MVKLRDLPELQVIGWTNVNASGEPYPNLWEFVFGELDIDAKFDSIPSKVQDSGCYLGLFQNRTSVPRLWEQAAWDHEFFLAVEVKQLDFIPEGLVQKTFPASAYAIFTANGVPHSAFQNTWNHIHNEWLPHSEYMFNPDGVFFIQYTENSGPDDERFEAHLCVPIKKK Target, the AraC effector-binding domain-containing protein from Paenibacillus: 
QVQLVESGGGLVQAGGSLRLSCAASGIVSSILRMAWYRQDPGKQRALVARINIFGKTEYDDSVKGRFTISRDNAKNTVHLQMNSLKPEDTAVYYCNAKKFFRRRQYWGQGTQVTVSS Starting nanobody, the binder, numbered sequentially along its chain: Everything said here about structure or binding comes from computation, and none of it has been measured in a laboratory.

Q: The first round makes the change F100L in the nanobody's third binding loop (CDR3). In the baseline, F100 lies against the target's F33 and P152. Does a smaller, non-aromatic side chain serve as well?

A: Predicted binding is weaker, so F100 stays. The model offers no trustworthy placement for L100, so there are no new contacts to read. Losing the ring's broad surface beside F33 may be part of the cost.

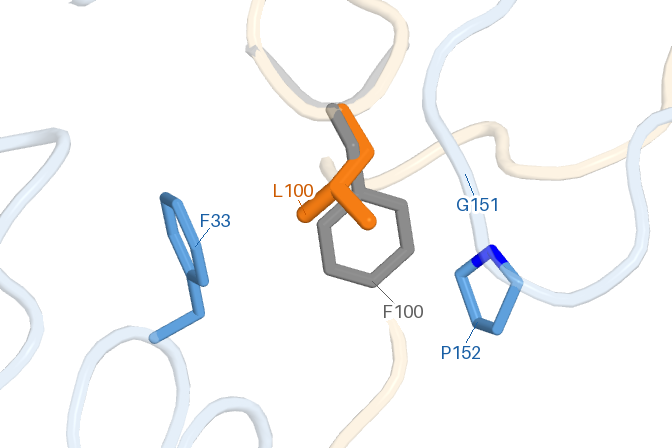
F100L in close-up, with the old side chain gray, the new one orange and the target's F33, G151 and P152 blue. The close-ups each come from a single predicted structure, whose polar contacts are dashed; the text goes by what most predictions agree on, which may be fewer bonds.

Q: Next comes R104P, also in CDR3. The baseline's R104 forms a salt bridge with the target's E148. What happens when proline replaces it?

A: The change is predicted to be harmful, and R104 is kept. The variant's own pose is too uncertain to interpret, but proline has no charge to offer E148, which probably matters.

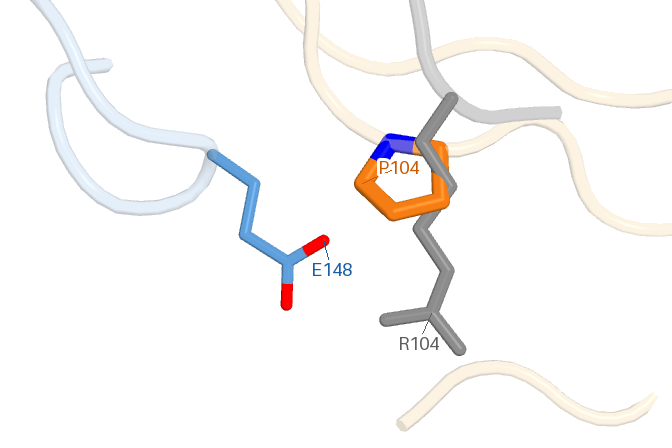
R104P, laid onto the earlier design's pose, near the target's E148.

Q: F54Y alters the second binding loop (CDR2). F54 rests on W29, E30, F33 and G34 of a target helix. What does adding a hydroxyl to this ring do?

A: Predicted affinity rises, and Y54 joins the baseline. The new residue touches the same four target residues, so the contacts don't explain the gain. A tyrosine can stay against F33 while tolerating more polar surroundings, which is a possible reason.

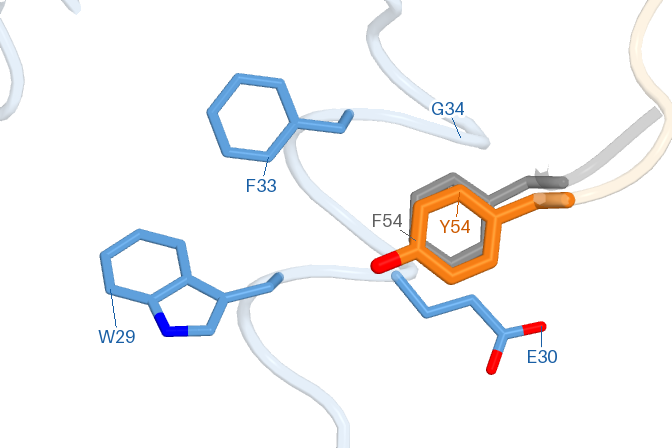
F54Y beside the target's W29, E30, F33 and G34.

Q: K56P is another CDR2 change. K56 hydrogen-bonds to the backbone of the target's E35 and lies along D37. Can the design do without it?

A: The change is predicted to be harmless, but brings no gain, so K56 stays. P56 has no lasting contact with the target. Elsewhere, the binder's L32 loses its touch on D39, and its E58 no longer sits near the like-charged D37. The lysine's contacts probably count for little in this prediction.

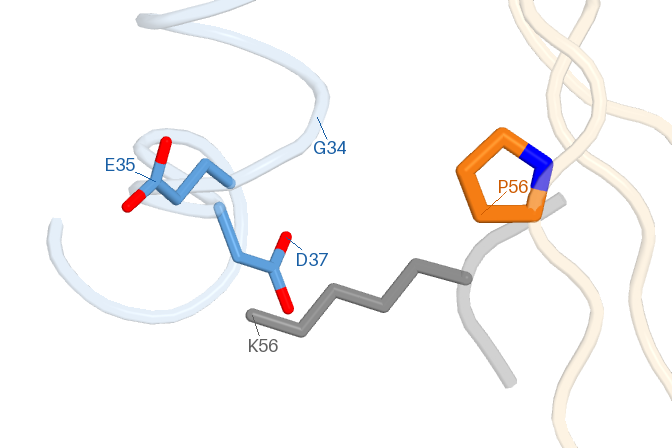
K56P near the target's G34, E35 and D37.

Q: R104E returns to CDR3 and reverses a charge. In the current baseline's pose, R104 only just reaches the target's D51. Is a negative side chain acceptable?

A: It is expected to hurt, and R104 remains. E104 now sits near the target's E148, negative beside negative, and repulsion is the likely problem. The binder's R102 also loses its salt bridge with E148, although R103 gains a hydrogen bond to the backbone of V49.

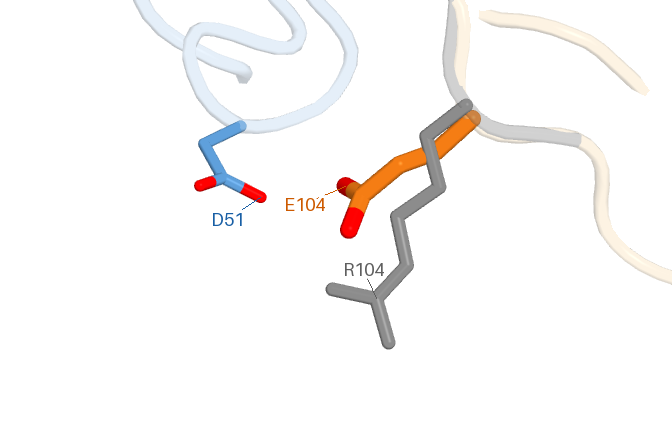
R104E, drawn with the target's D51.

Q: This round pairs R33S in the first binding loop (CDR1) with F101M in CDR3. R33 forms salt bridges with the target's D39 and D43. F101 lies against W29, F33, Y55, Y146, S150 and G151, and pairs backbone to backbone with Y55. How does the double change fare?

A: It is expected to be a weaker binder, and neither change is kept. S33 makes no steady target contact; M101 keeps the backbone pairing and every packing partner but G151. The binder's K98 gains a salt bridge with D43 while losing other contacts. Serine's lack of positive charge beside two aspartates may contribute, but the round cannot divide the blame.

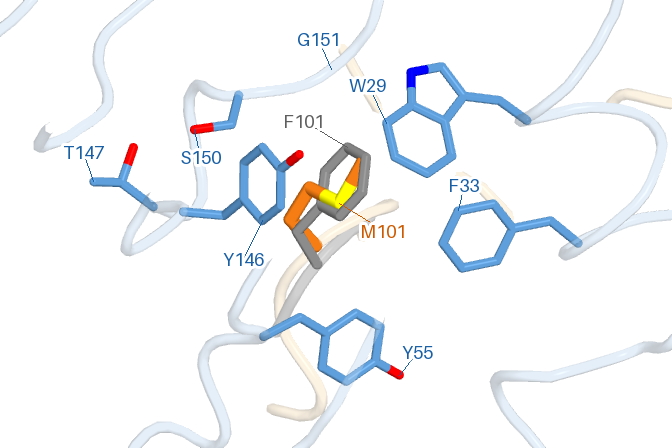
F101M, one of the paired changes, among the target's W29, F33, Y55, Y146, T147, S150 and G151.

Q: V28T swaps a nonpolar residue for a polar one in CDR1. V28 has no steady contact with the target. Does the change register at all?

A: Predicted binding is essentially unchanged, and V28 stays. T28 touches nothing on the target either, which probably explains the neutral result. Small shifts appear nearby: S30 gains a hydrogen bond from its backbone to D154, while S29 loses its own bond to D154, R102 its salt bridge with E148, and R103 its packing on Y55.

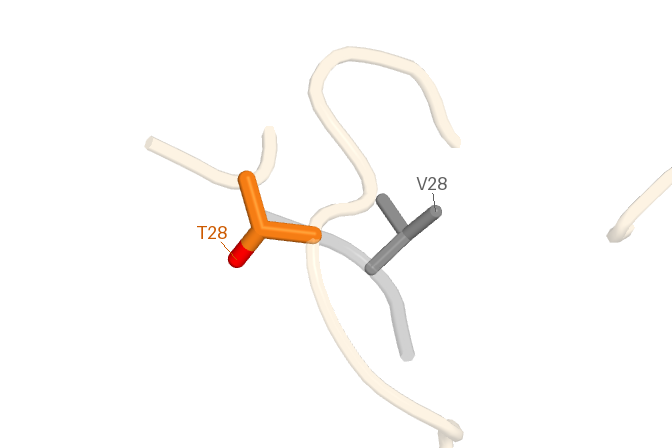
V28T, with no target residue close enough to be drawn.

Q: F101L tests the CDR3 phenylalanine by itself. As before, F101 lies among the target's W29, F33, Y55, Y146, S150 and G151, with its backbone paired to Y55. Is leucine a fair substitute?

A: Predicted affinity falls sharply, and F101 is retained. L101 keeps the backbone pairing and loses only G151 from the list of neighbors, so the contact list alone understates the damage. The likely reason is that leucine lacks the flat aromatic surface that F101 offers W29, F33, Y55 and Y146.

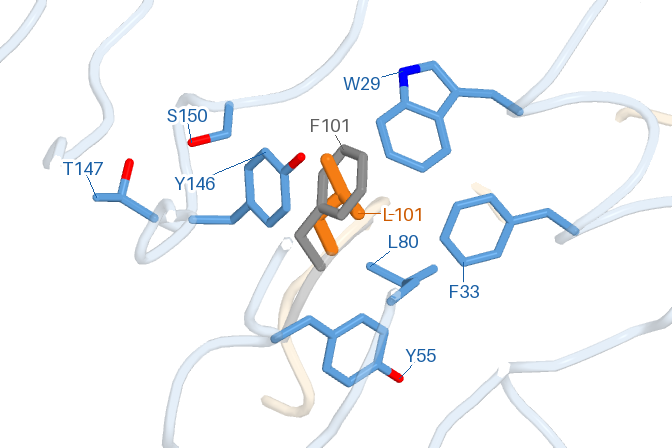
F101L among the target's W29, F33, Y55, L80, Y146, T147 and S150.

Q: Two changes arrive together: Y54F in CDR2 and Y106R in CDR3. Y54 covers the target's W29, E30, F33 and G34, while Y106 hydrogen-bonds to E148. What does the pair do?

A: The pair is predicted to be very harmful, and the baseline keeps both tyrosines. Neither new residue has a reliable placement, so the contacts give no explanation. Y54F restores the starting residue, which ranked below tyrosine earlier, but the share owed to Y106R is unknown.

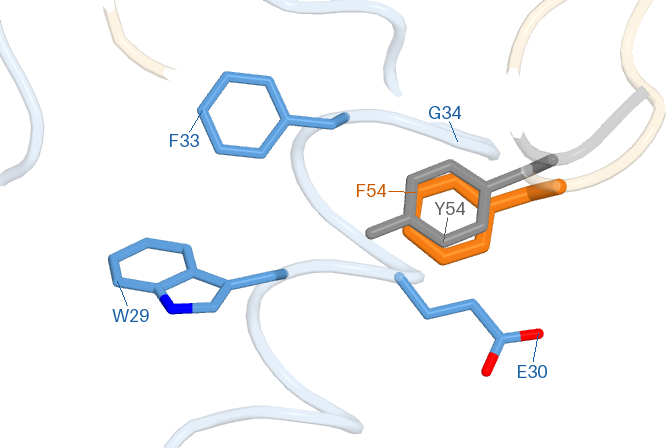
Y54F, one of the paired changes, beside the target's W29, E30, F33 and G34.

Q: R103F puts an aromatic ring in CDR3. R103 hydrogen-bonds to the backbone of the target's F42, lies against V49, Y55 and V82, and pairs backbone to backbone with G53. What does phenylalanine bring?

A: It is expected to help, and F103 enters the baseline. The new ring lies against K48, Q50, G53, C54, Y55 and V82, and the backbone pairing with G53 survives. The binder's R33 loses its salt bridge with D39. An uncharged, aromatic side chain probably suits the surface around Y55 and V82 better than arginine.

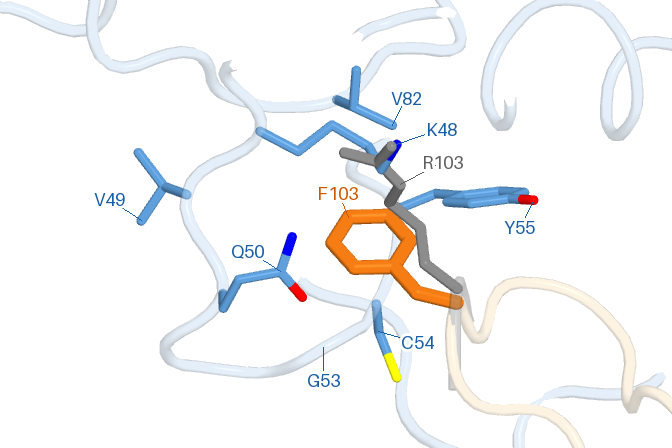
R103F near the target's K48, V49, Q50, G53, C54, Y55 and V82.

Q: L32N in CDR1 and R102S in CDR3 are made together. L32 lies against the target's F33; R102 touches C54 and E148 and forms a salt bridge with E148. What follows from two smaller, polar replacements?

A: This is expected to be a stronger binder, and both changes are carried forward. N32 hydrogen-bonds to D39. S102 hydrogen-bonds to E148 and to the backbone of G53. The binder's R104 now lies against E148, while F103 leaves C54. New polar contacts may help, but nothing here shows which change earns the gain.

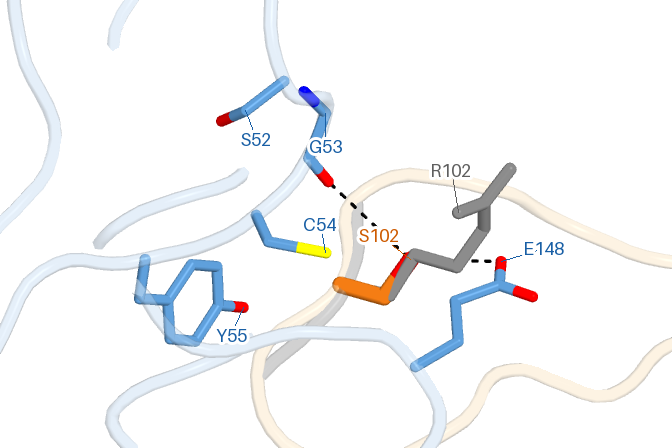
R102S, one of the paired changes, near the target's S52, G53, C54, Y55 and E148.

Q: R104K keeps the positive charge in CDR3 but changes its carrier. R104 lies against the target's E148. Does it matter which basic residue is used?

A: Apparently not: predicted affinity holds steady, and R104 stays. K104 also lies against E148. Keeping a positive charge beside this acid is the likely reason, in line with the losses seen for proline and glutamate.

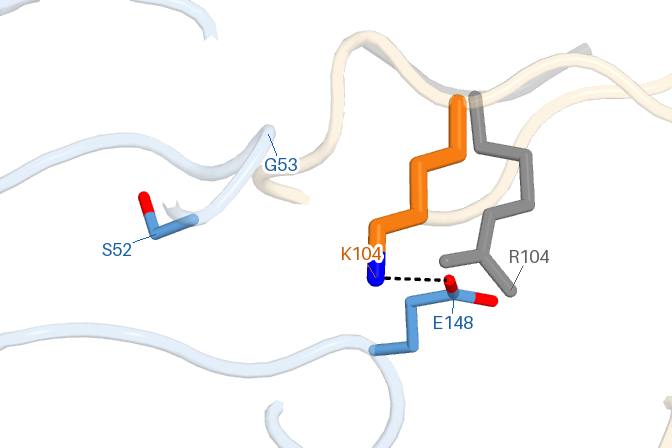
R104K near the target's S52, G53 and E148.

Q: Y54P removes the ring in CDR2. Y54 covers the target's W29, E30, F33 and G34. How much is lost with it?

A: Nothing clear: the change is predicted to be harmless, and Y54 remains. P54 touches only F33 and G34. F103 regains C54, while R104 moves from E148 to G53 and S102 loses its hydrogen bond to E148. These contacts don't explain the level result, though proline still offers F33 a nonpolar surface.

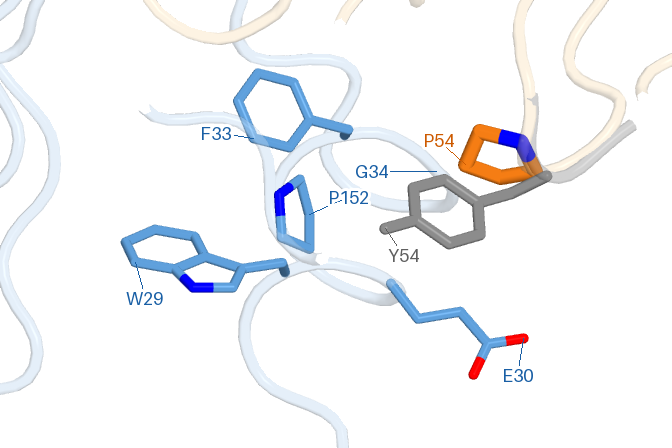
Y54P beside the target's W29, E30, F33, G34 and P152.

Q: F100L is tried again, now in the improved baseline. F100 lies against the target's F33, G151 and P152. Does the new setting alter the answer?

A: It does: this time predicted binding is about level, though F100 is still kept. L100 touches only F33. The binder's N52 gains a hydrogen bond to the backbone of G34, while S30 loses one to the backbone of G151. The other changes in the baseline may make this position more forgiving, but the contacts don't show how.

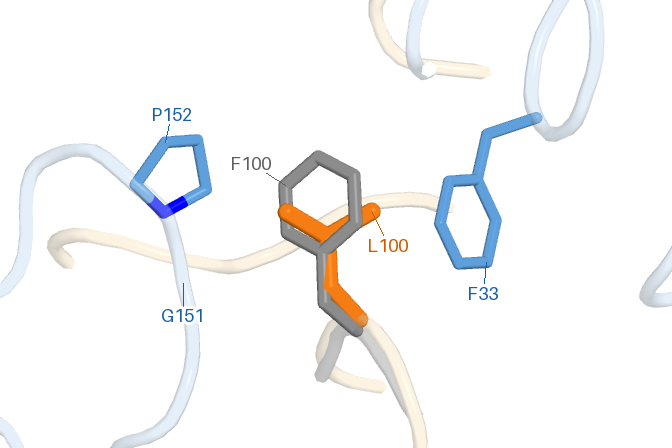
F100L in the later baseline, with the target's F33, G151 and P152.

Q: S30Q lengthens a polar side chain in CDR1. S30 hydrogen-bonds to the target's D154 and to the backbone of G151. Is extra reach useful?

A: It is predicted to be harmless rather than helpful, so S30 stays. Q30 keeps both hydrogen bonds and also lies against G151 and D154. Both side chains are polar and uncharged, which probably explains the similar result.

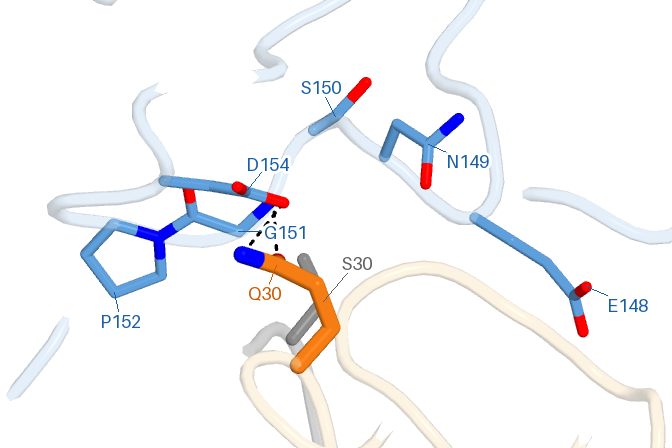
S30Q near the target's E148, N149, S150, G151, P152 and D154.

Q: F103Y adds a hydroxyl to the CDR3 ring. F103 lies against the target's K48, G53, Y55 and V82, with its backbone paired to G53. Does tyrosine do any better?

A: Predicted affinity barely moves, and F103 is retained. Y103 keeps all these contacts and adds C54. The shared aromatic ring is probably what matters.

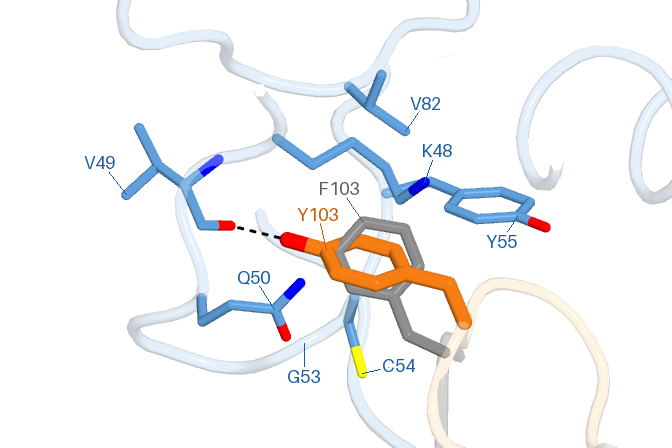
F103Y near the target's K48, V49, Q50, G53, C54, Y55 and V82.

Q: F103R puts arginine back at this CDR3 position. F103 still touches the target's K48, G53, Y55 and V82 and pairs with G53's backbone. Can a charged side chain compete in the present baseline?

A: Predicted binding is much weaker, and F103 stays. R103 gains a salt bridge with D51 and keeps the backbone pairing, but loses V82 and sits near K48, positive beside positive. That repulsion is a likely cost. The binder's S102 also loses its hydrogen bond to E148.

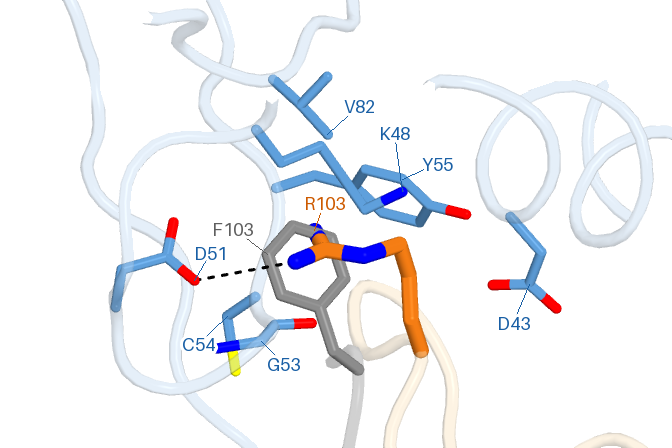
F103R near the target's D43, K48, D51, G53, C54, Y55 and V82.

Q: Which design stands at the end?

A: The overall best is the baseline carrying F54Y, R103F, L32N and R102S. It is predicted to be a far stronger binder than the starting nanobody, though its modelled interface earns only moderate confidence.

Final nanobody: QVQLVESGGGLVQAGGSLRLSCAASGIVSSINRMAWYRQDPGKQRALVARINIYGKTEYDDSVKGRFTISRDNAKNTVHLQMNSLKPEDTAVYYCNAKKFFSFRQYWGQGTQVTVSS

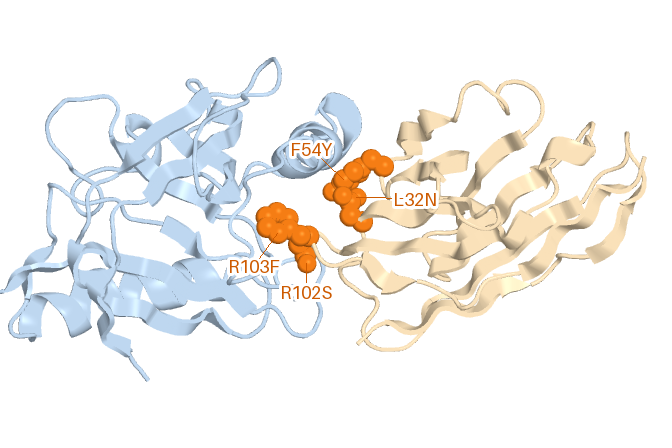
The whole final complex, with the target pale blue, the binder pale orange and the side chains that differ from the start shown as orange spheres.

Q: What does this target want from a binder?

A: The predictions favor an aromatic core in CDR3. F101 should stay phenylalanine, since leucine alone is very costly; methionine also lost, though alongside R33S. Position 103 wants phenylalanine or tyrosine against the target's Y55 and V82, not arginine near K48. F100 is the safer choice at its position, although leucine becomes tolerable in the later baseline.

Around that core, charge matters. Position 104 favors arginine or lysine near the target's E148; glutamate and proline are best avoided. R33 faces the acidic D43 and is worth keeping, though its value was never isolated. N32 and S102 are favored as a pair, offering hydrogen bonds to D39, E148 and the backbone of G53.

In CDR2, tyrosine at 54 improves on the original phenylalanine, yet proline is tolerated later, so the ring's importance remains uncertain. Y106 hydrogen-bonds to E148, but its only test was paired with Y54F. Positions 28, 30 and 56 look permissive for the changes tried, and are less likely places to find a large predicted gain.